The target was Legionella secretion system protein D from Flavobacteriales, possibly a single domain of it: MKYNMETQINDEFRDLKDELKKLNIEVLKIEKIGNGNMDFHEVFYKSPRFEEVKSVYVHLEKIDELIERFKEAYQ

The starting binder was an antibody Fv: VH: QVQLQQSGPRLVRPSQTLSLTCAISGDSDLTLILILNWIRQSPSRGLEWLGYTALGADQENDYAVSVKSRITVNPDTSRNQFTLQLNSVTPEDTALYYCARIESGSGFKYWGQGTLVTVSS VL: QSALTQPASVSGSPGQSITISCTGTSSNIGGNDYVSWYQQHPDKAPKVLLYYVNLRPSGVSSRFSGSKSGNTASLTISGLQAEDQADYHCSSYVSGFTSVFGGGTKLTVL

In silico complex, binder last:
Amino acid sequence: MKYNMETQINDEFRDLKDELKKLNIEVLKIEKIGNGNMDFHEVFYKSPRFEEVKSVYVHLEKIDELIERFKEAYQ
Amino acid sequence: QVQLQQSGPRLVRPSQTLSLTCAISGDSDLTLILILNWIRQSPSRGLEWLGYTALGADQENDYAVSVKSRITVNPDTSRNQFTLQLNSVTPEDTALYYCARIESGSGFKYWGQGTLVTVSS
Amino acid sequence: QSALTQPASVSGSPGQSITISCTGTSSNIGGNDYVSWYQQHPDKAPKVLLYYVNLRPSGVSSRFSGSKSGNTASLTISGLQAEDQADYHCSSYVSGFTSVFGGGTKLTVL
């Protein structure tokens, strides 16, 4: 469970972490949320624009779309 | 700013269906999934979560056990709205009804203005 | 019958610290960190104070802090002020996005 699933999730989120780092956004934690039928993940991050920790929900299949939205919002 | 604006009748007769609408505006470009909720409040029961729907993913709903047989929460993506329908109401359903929205991990950060619904003859 | 148990009332004097408890089970408070707290003044909608146990949204005073141990979450208000007089509610996710609330706590500032 833990190392295999976390490694897979970390690999799929690695591009997100790397692209957000280029925008000075630090991913702090990624937590799986949902009932198993829905694989939502909550990405907690620290942005230079806000003092508070922020987060977003994303499906694994939408990670690339989330990256593009961050780029559009921060570039 | 995200804003939730409620509408619907304030008086409903027993055995009828209570219908409320919540309109959403001001969402950020980062929001892929909206989790939209109905919550009610009465002096005897306090805050009571009723159910949710998700927008931006395959349609997903779930409801509180206490109302599950009588409740439907539906999104209306074209109007940026969602609705509550509670069937077969009784005076026990008299309450202040709120729509509320989770901002990704922030709990219920956005609340509608509230609609006091009275169920009586 | 609320799924989460809070004291019905608490009181304190200006400048003091007070703590409001919220006790659930391993299926909610004890099983996840999606615990949130709300302040509600009369005739107003609830306002989120804390989420994810102890994270504060922008605009919420650092006088509000949260913690969790086992099945019990706690809200602490330090440096109590008159405007803190309000109802306080806790909430926890149960499964996915299903939620439960506590019964609420009326805080009186003496």
């Amino acid at each position: 469970m833990k190392y295999n699933m976390e490694t897979q999730i970390n690999d799929e989120f690695r591009d997100l972490k790397d692209e957000l780092k280029k925008l000075n956004i630090e991913v702090l934690k990624i937590e799986k949320i949902g009932n198993g039928n829905m694989d939502f993940h909550e990405v907690f991050y620290k942005s230079p624009r806000f003092e508070e920790v922020k987060s977003v929900y994303v499906h694994l299949e939408k990670i690339d779309e989330l990256i593009e939205r961050f780029k559009e919002a921060y570039q | 700013q995200v804003q939730l604006q409620q509408s619907g009748p304030r008086l409903v007769r027993p055995s009828q269906t209570l219908s409320l609408t919540c309109a959403i505006s001001g969402d950020s470009d980062l929001t892929l999934i909206l989790i939209l909720n109905w919550i009610r409040q009465s002096p005897s029961r306090g805050l009571e979560w009723l159910g949710y729907t998700a927008l931006g993913a395959d349609q997903e709903n779930d409801y509180a056990v206490s109302v599950k047989s009588r409740i439907t929460v539906n999104p209306d993506t074209s109007r940026n709205q969602f609705t509550l329908q509670l069937n077969s109401v009784t005076p026990e359903d008299t309450a202040l009804y709120y729509c509320a929205r989770i901002e990704s991990g922030s709990g219920f950060k956005y609340w509608g203005q509230g609609t006091l619904v009275t169920v009586s003859s | 019958q609320s799924a989460l148990t809070q004291p019905a009332s608490v009181s304190g004097s200006p400048g003091q610290s007070i703590t409001i408890s919220c006790t659930g089970t391993s299926s909610n408070i004890g099983g996840n960190d999606y615990v949130s707290w709300y302040q509600q003044h009369p005739d107003k909608a609830p306002k989120v104070l804390l989420y994810y146990v102890n994270l504060r949204p922008s605009g919420v005073s650092s006088r509000f802090s949260g913690s969790k141990s086992g099945n019990t979450a706690s809200l602490t208000i330090s440096g109590l002020q008159a405007e803190d007089q309000a109802d306080y509610h806790c909430s926890s996710y149960v499964s996915g996005f299903t939620s439960v609330f506590g019964g609420g706590t009326k805080l009186t500032v003496l």

The site spanned a set of strands, including F40, F44 and Y57, and a helix bearing E65, L66, R69 and F70. Target residues carry no prefix, while binder residues are marked H: (heavy) or L: (light) and numbered sequentially along each chain. CDR-H1 lay against the helix, CDR-H3 followed the strand from K54 to Y57, and the light chain covered the surface around E31 and I33. All structures were modeled, so every effect on binding is a prediction rather than a measurement. Each round edited the best design so far, called the template.

Round 1 changed L to I at position H:30 and T to S at L:98, and scored above the starting design. The isoleucine kept leucine's contacts with R69 and F70, while neither residue at L:98 steadily touched the target. Elsewhere, H:K109 gained a salt bridge to E52, and H:D29 lost a backbone hydrogen bond to R69. Isoleucine's branching near the backbone may have adjusted the loop, but neither edit was isolated. Both were carried forward.

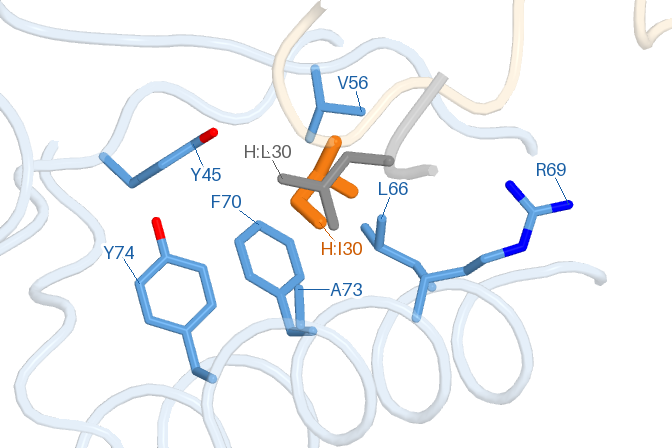
L to I at H:30 is shown near R69 and F70, with the old side chain gray, the new one orange and target residues blue. Each close-up shows one of several predicted models, with close polar atoms joined by dashes; the text follows the consensus of the predictions, so the two can differ.

In round 2, P to R at position L:57 was predicted to be tolerated, with no real change, and the template stood. Arginine might have paired with the acidic E52, but like proline it only grazed that residue.

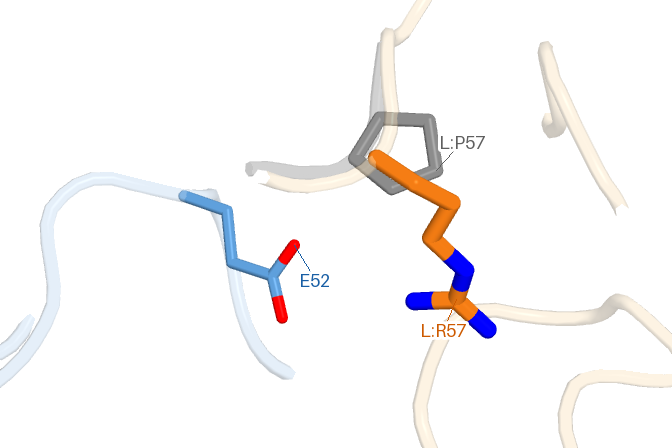
P to R at L:57 is shown beside E52.

Round 3 combined L to E at position H:32, Y to K at L:51 and Y to F at L:52. It was predicted to weaken binding and was discarded. H:L32 had rested against V58, E65, L66 and R69. Glutamate formed a salt bridge with R69, but gave up the nonpolar contacts with V58 and L66 and brought its charge close to E65. The light-chain edits removed tyrosine hydrogen bonds to the V53 backbone and to E31. Together, these costs probably outweighed the new ion pair.

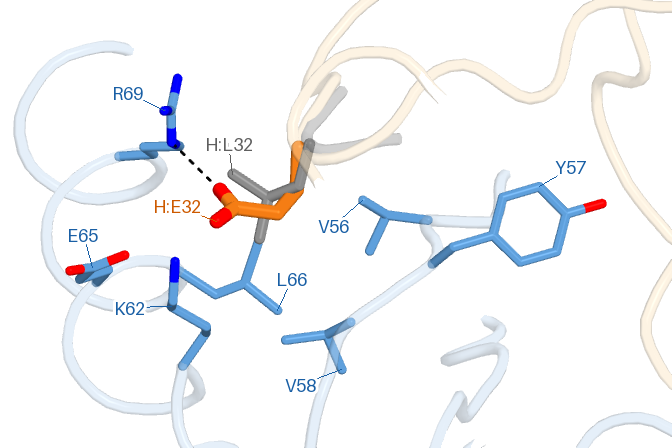
L to E at H:32 is shown among V58, E65, L66 and R69.

Round 4 changed L to M at position H:32, A to I at H:57 and G to A at H:107. The set was computed to be favorable and became the template. The long, flexible methionine retained leucine's partners and also reached V56. Isoleucine settled against H59 and K62, where alanine had only skimmed the surface. H:A107 made no lasting contact, although nearby H:S104 gained hydrogen bonds to S55. Fuller packing was a plausible cause, but no single edit could be credited.

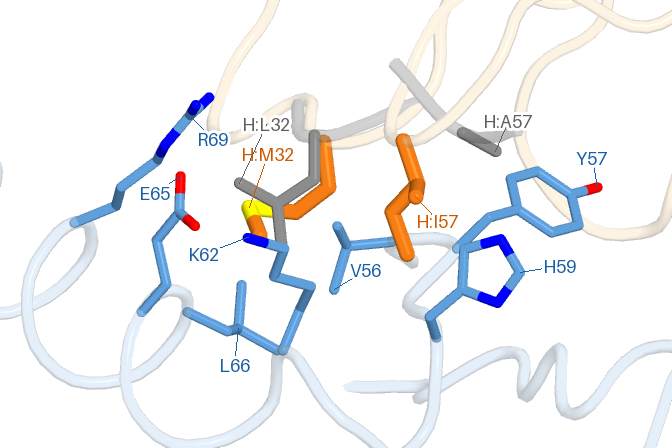
L to M at H:32 and A to I at H:57 are shown with V56, H59, K62 and L66.

Round 5 tried M to Q at position H:32, L to M at L:55 and S to K at L:58, and scored far below the template, which was retained. Glutamine hydrogen-bonded to the K62 backbone but lost V56, V58 and E65, suggesting again that a polar group suited this partly nonpolar patch poorly. L:M55 lost touch with V53, and L:K58 leaned on E52 without the earlier backbone hydrogen bond. H:D29 also lost the hydrogen bonds to Y45 and Y74 that it made in the template.

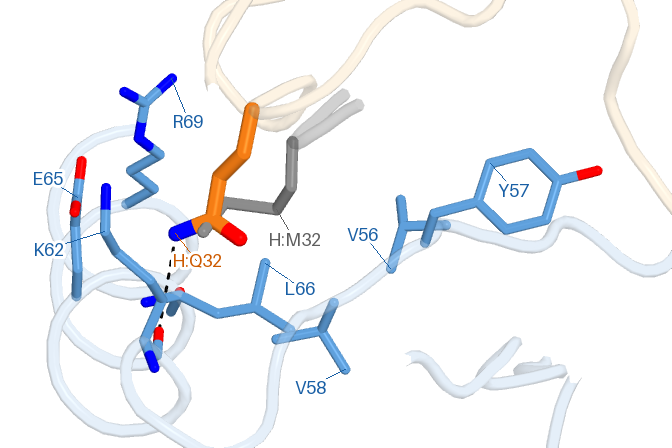
M to Q at H:32 is shown with V56, V58, K62 and L66.

In round 6, Y to V at position L:93 and F to Y at L:97 were together computed to be neutral, and were not kept. Both positions lost contact with I33, and valine could not replace tyrosine's hydrogen bond to the G34 backbone. The ring at L:97 still met F40 and Y57. Either the lost contacts mattered little, or new heavy-chain contacts with H59 and E61 compensated.

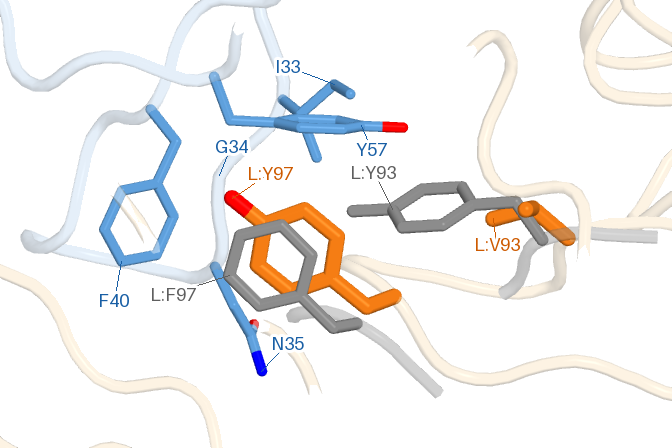
Y to V at L:93 and F to Y at L:97 are shown with I33, G34, F40 and Y57.

Round 7 introduced I to W at both H:30 and H:33, with Y to T at L:93. It was predicted to be severely damaging and was dropped. H:W30 touched L66 instead of F70, and H:D29 lost its bonds to Y45 and Y74, although H:W33 reached more of the target. Threonine shed the same contacts as the tolerated valine at L:93, so the likelier cause was that the bulky tryptophans displaced CDR-H1.

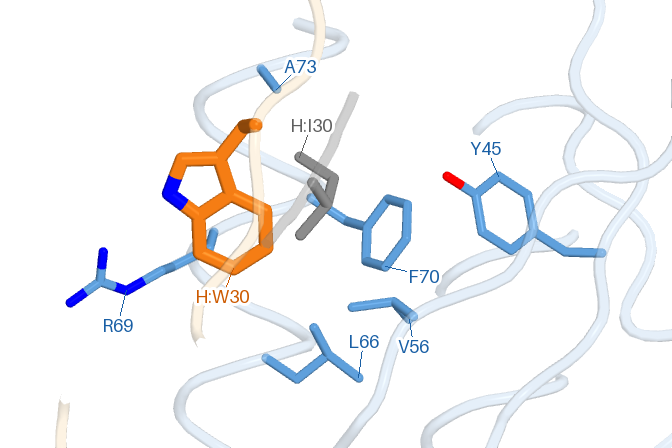
I to W at H:30 is shown with Y45, L66, R69 and F70.

Round 8 changed D to N at position H:29, E to D at H:60 and G to S at H:105. The combination was expected to hurt and was set aside. The neutral asparagine did not keep aspartate's hydrogen bonds to Y45 and Y74, perhaps because a carboxylate accepts them better. The shorter H:D60 no longer reached M38. H:S105 added hydrogen bonds to E42, S55 and Y57, but these did not rescue the set.

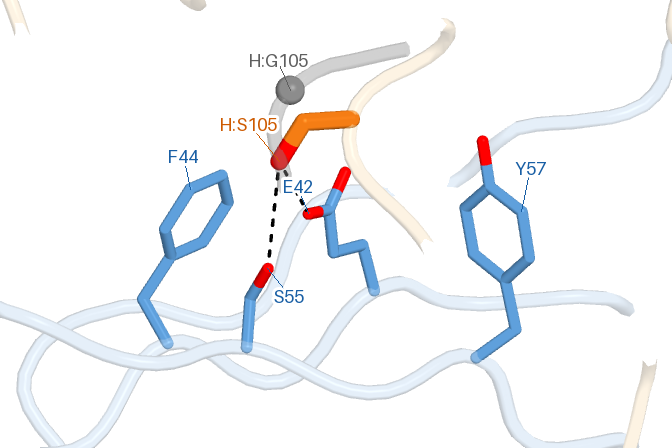
G to S at H:105 is shown with E42, F44, S55 and Y57.

In round 9, G to Q at position L:96 was predicted to strengthen binding, and it entered the template. Glutamine only brushed I33, G34 and N35, as glycine had, and added a faint touch on F40. Elsewhere, H:I33 gained contact with H59 and H:I57 with E61. The local contacts did not explain the gain, which may have been indirect.

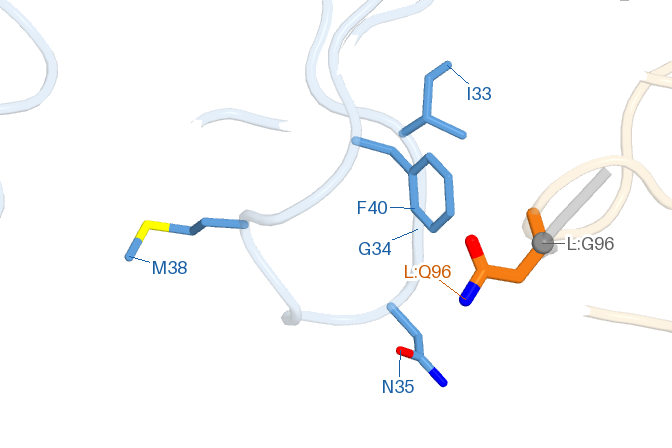
G to Q at L:96 is shown near I33, G34, N35 and F40.

Round 10 combined I to L at position H:35, L to Y at L:55 and Y to W at L:93. It scored below the template and was not adopted. H:L35 still met Y57, and L:Y55 still met F44 and V53. Tryptophan exchanged the G34 hydrogen bond for contact with I33. Meanwhile, H:I33 lost V58 and H59, and H:I57 lost H59, so the larger light-chain rings may have shifted how the heavy chain sat.

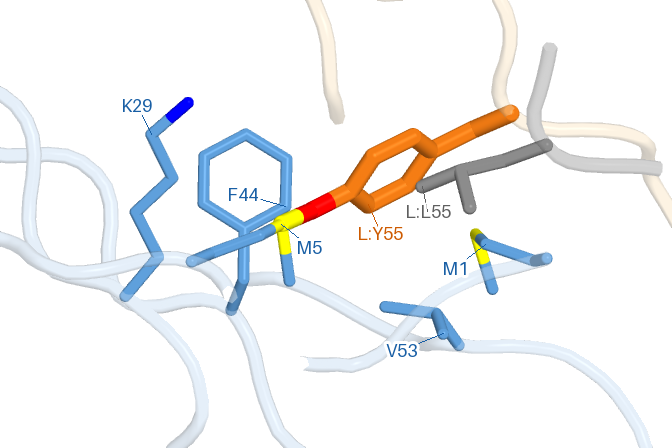
L to Y at L:55 is shown with K29, F44 and V53.

Round 11, Y to N at position L:52, was computed to be unfavorable, so the tyrosine stayed. Its ring had lain against K29, E31 and F44 while it hydrogen-bonded to K29 and E31. Asparagine kept only F44. Although polar, it was apparently too short to reach the charged pair.

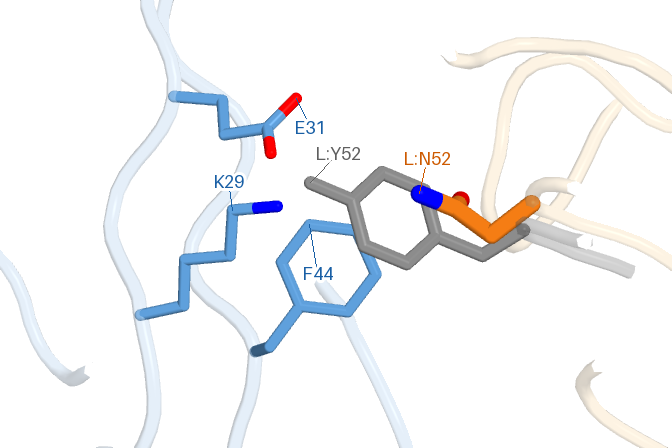
Y to N at L:52 is shown with K29, E31 and F44.

Round 12 changed K to D at position H:109, Y to V at L:51 and P to H at L:57. It was predicted to weaken binding greatly and was discarded. The charge reversal removed a possible repulsion from K54, but also the salt bridge to E52. Valine had no hydroxyl to offer the V53 backbone, and histidine made no stable contact. H:D29 again lost Y45 and Y74, suggesting that the disturbance spread beyond the edited positions.

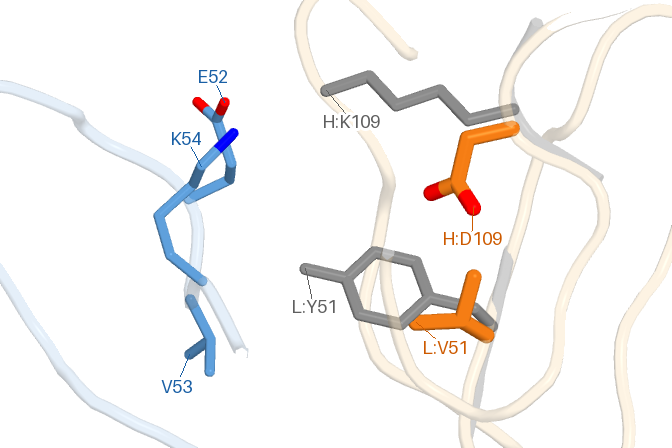
K to D at H:109 and Y to V at L:51 are shown with E52, V53 and K54.

In round 13, I to F at position H:30 and S to M at L:58 scored far below the template, and neither was kept. Phenylalanine held R69 and F70 and added A73, but neighboring H:D29 traded its tyrosine partners for a salt bridge with K54. As with tryptophan, a ring at H:30 may have pushed that aspartate out of place. The lost backbone hydrogen bond between L:58 and E52 could also have contributed.

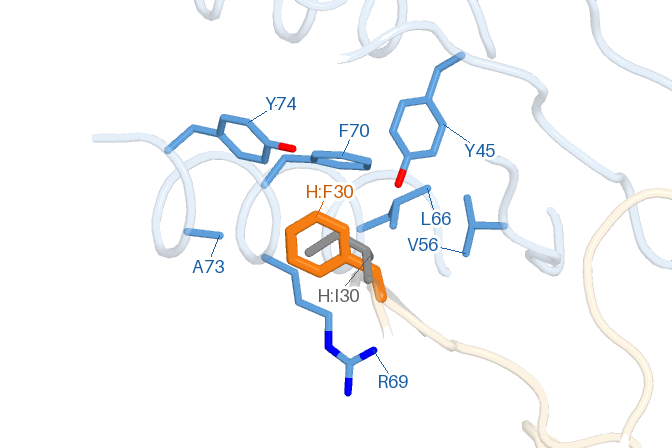
I to F at H:30 is shown with Y45, R69, F70, A73 and Y74.

Round 14, I to V at position H:33, scored level with the template and did not replace it. The smaller valine lost V58 and H59 but retained F40 and Y57, suggesting that the aromatic partners were sufficient here.

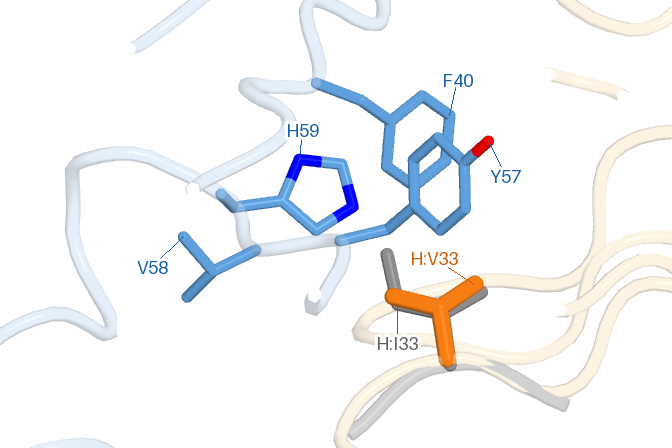
I to V at H:33 is shown with F40, Y57, V58 and H59.

In round 15, I to P at position H:57 was expected to hurt, and the isoleucine remained. Proline kept H59 and K62 but lost E61, while H:D29 parted from Y45, F50 and Y74. Its rigid ring may have reshaped CDR-H2 and disturbed the adjacent CDR-H1.

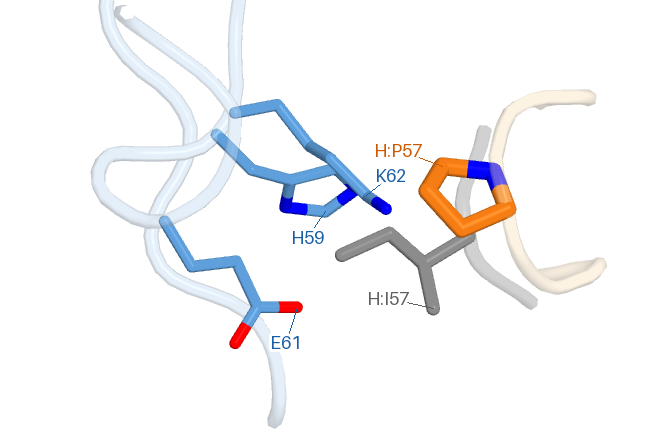
I to P at H:57 is shown with H59, E61 and K62.

The best design was the template from round 9, carrying H:I30, H:M32, H:I57, H:A107, L:Q96 and L:S98: VH: QVQLQQSGPRLVRPSQTLSLTCAISGDSDITMILILNWIRQSPSRGLEWLGYTALGIDQENDYAVSVKSRITVNPDTSRNQFTLQLNSVTPEDTALYYCARIESGSAFKYWGQGTLVTVSS VL: QSALTQPASVSGSPGQSITISCTGTSSNIGGNDYVSWYQQHPDKAPKVLLYYVNLRPSGVSSRFSGSKSGNTASLTISGLQAEDQADYHCSSYVSQFSSVFGGGTKLTVL

It scored far above the starting design, although its modeled interface was only moderately confident.

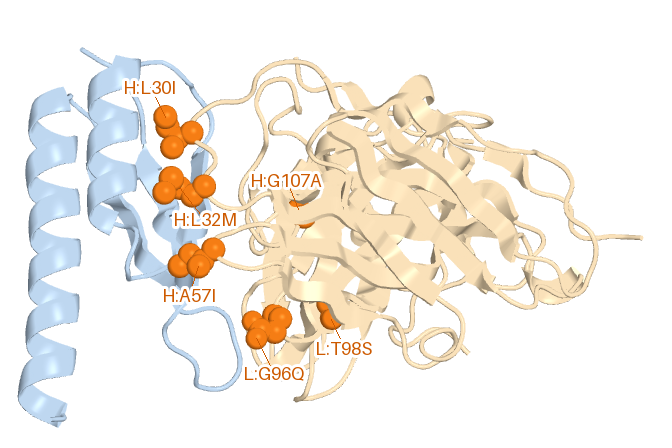
The final complex is shown with the target pale blue, the binder pale orange and side chains that differ from the start as orange spheres.

Against this target, the predictions favored nonpolar side chains of moderate size on the heavy chain: isoleucine at H:30 against R69 and F70, methionine at H:32 between strand and helix, isoleucine or valine at H:33 against F40 and Y57, and isoleucine at H:57. They also favored aspartate at H:29, whose hydrogen bonds to Y45 and Y74 disappeared in every large setback, and, on single-edit evidence, tyrosine at L:52 and glutamine at L:96. Around E52 and V53, the preferred designs kept H:K109, L:Y51, L:L55 and L:S58, although these were varied only in combinations. The predictions argued against designs with aromatic bulk at H:30, polar groups at H:32 or proline at H:57, and against adding contacts at the expense of established hydrogen bonds.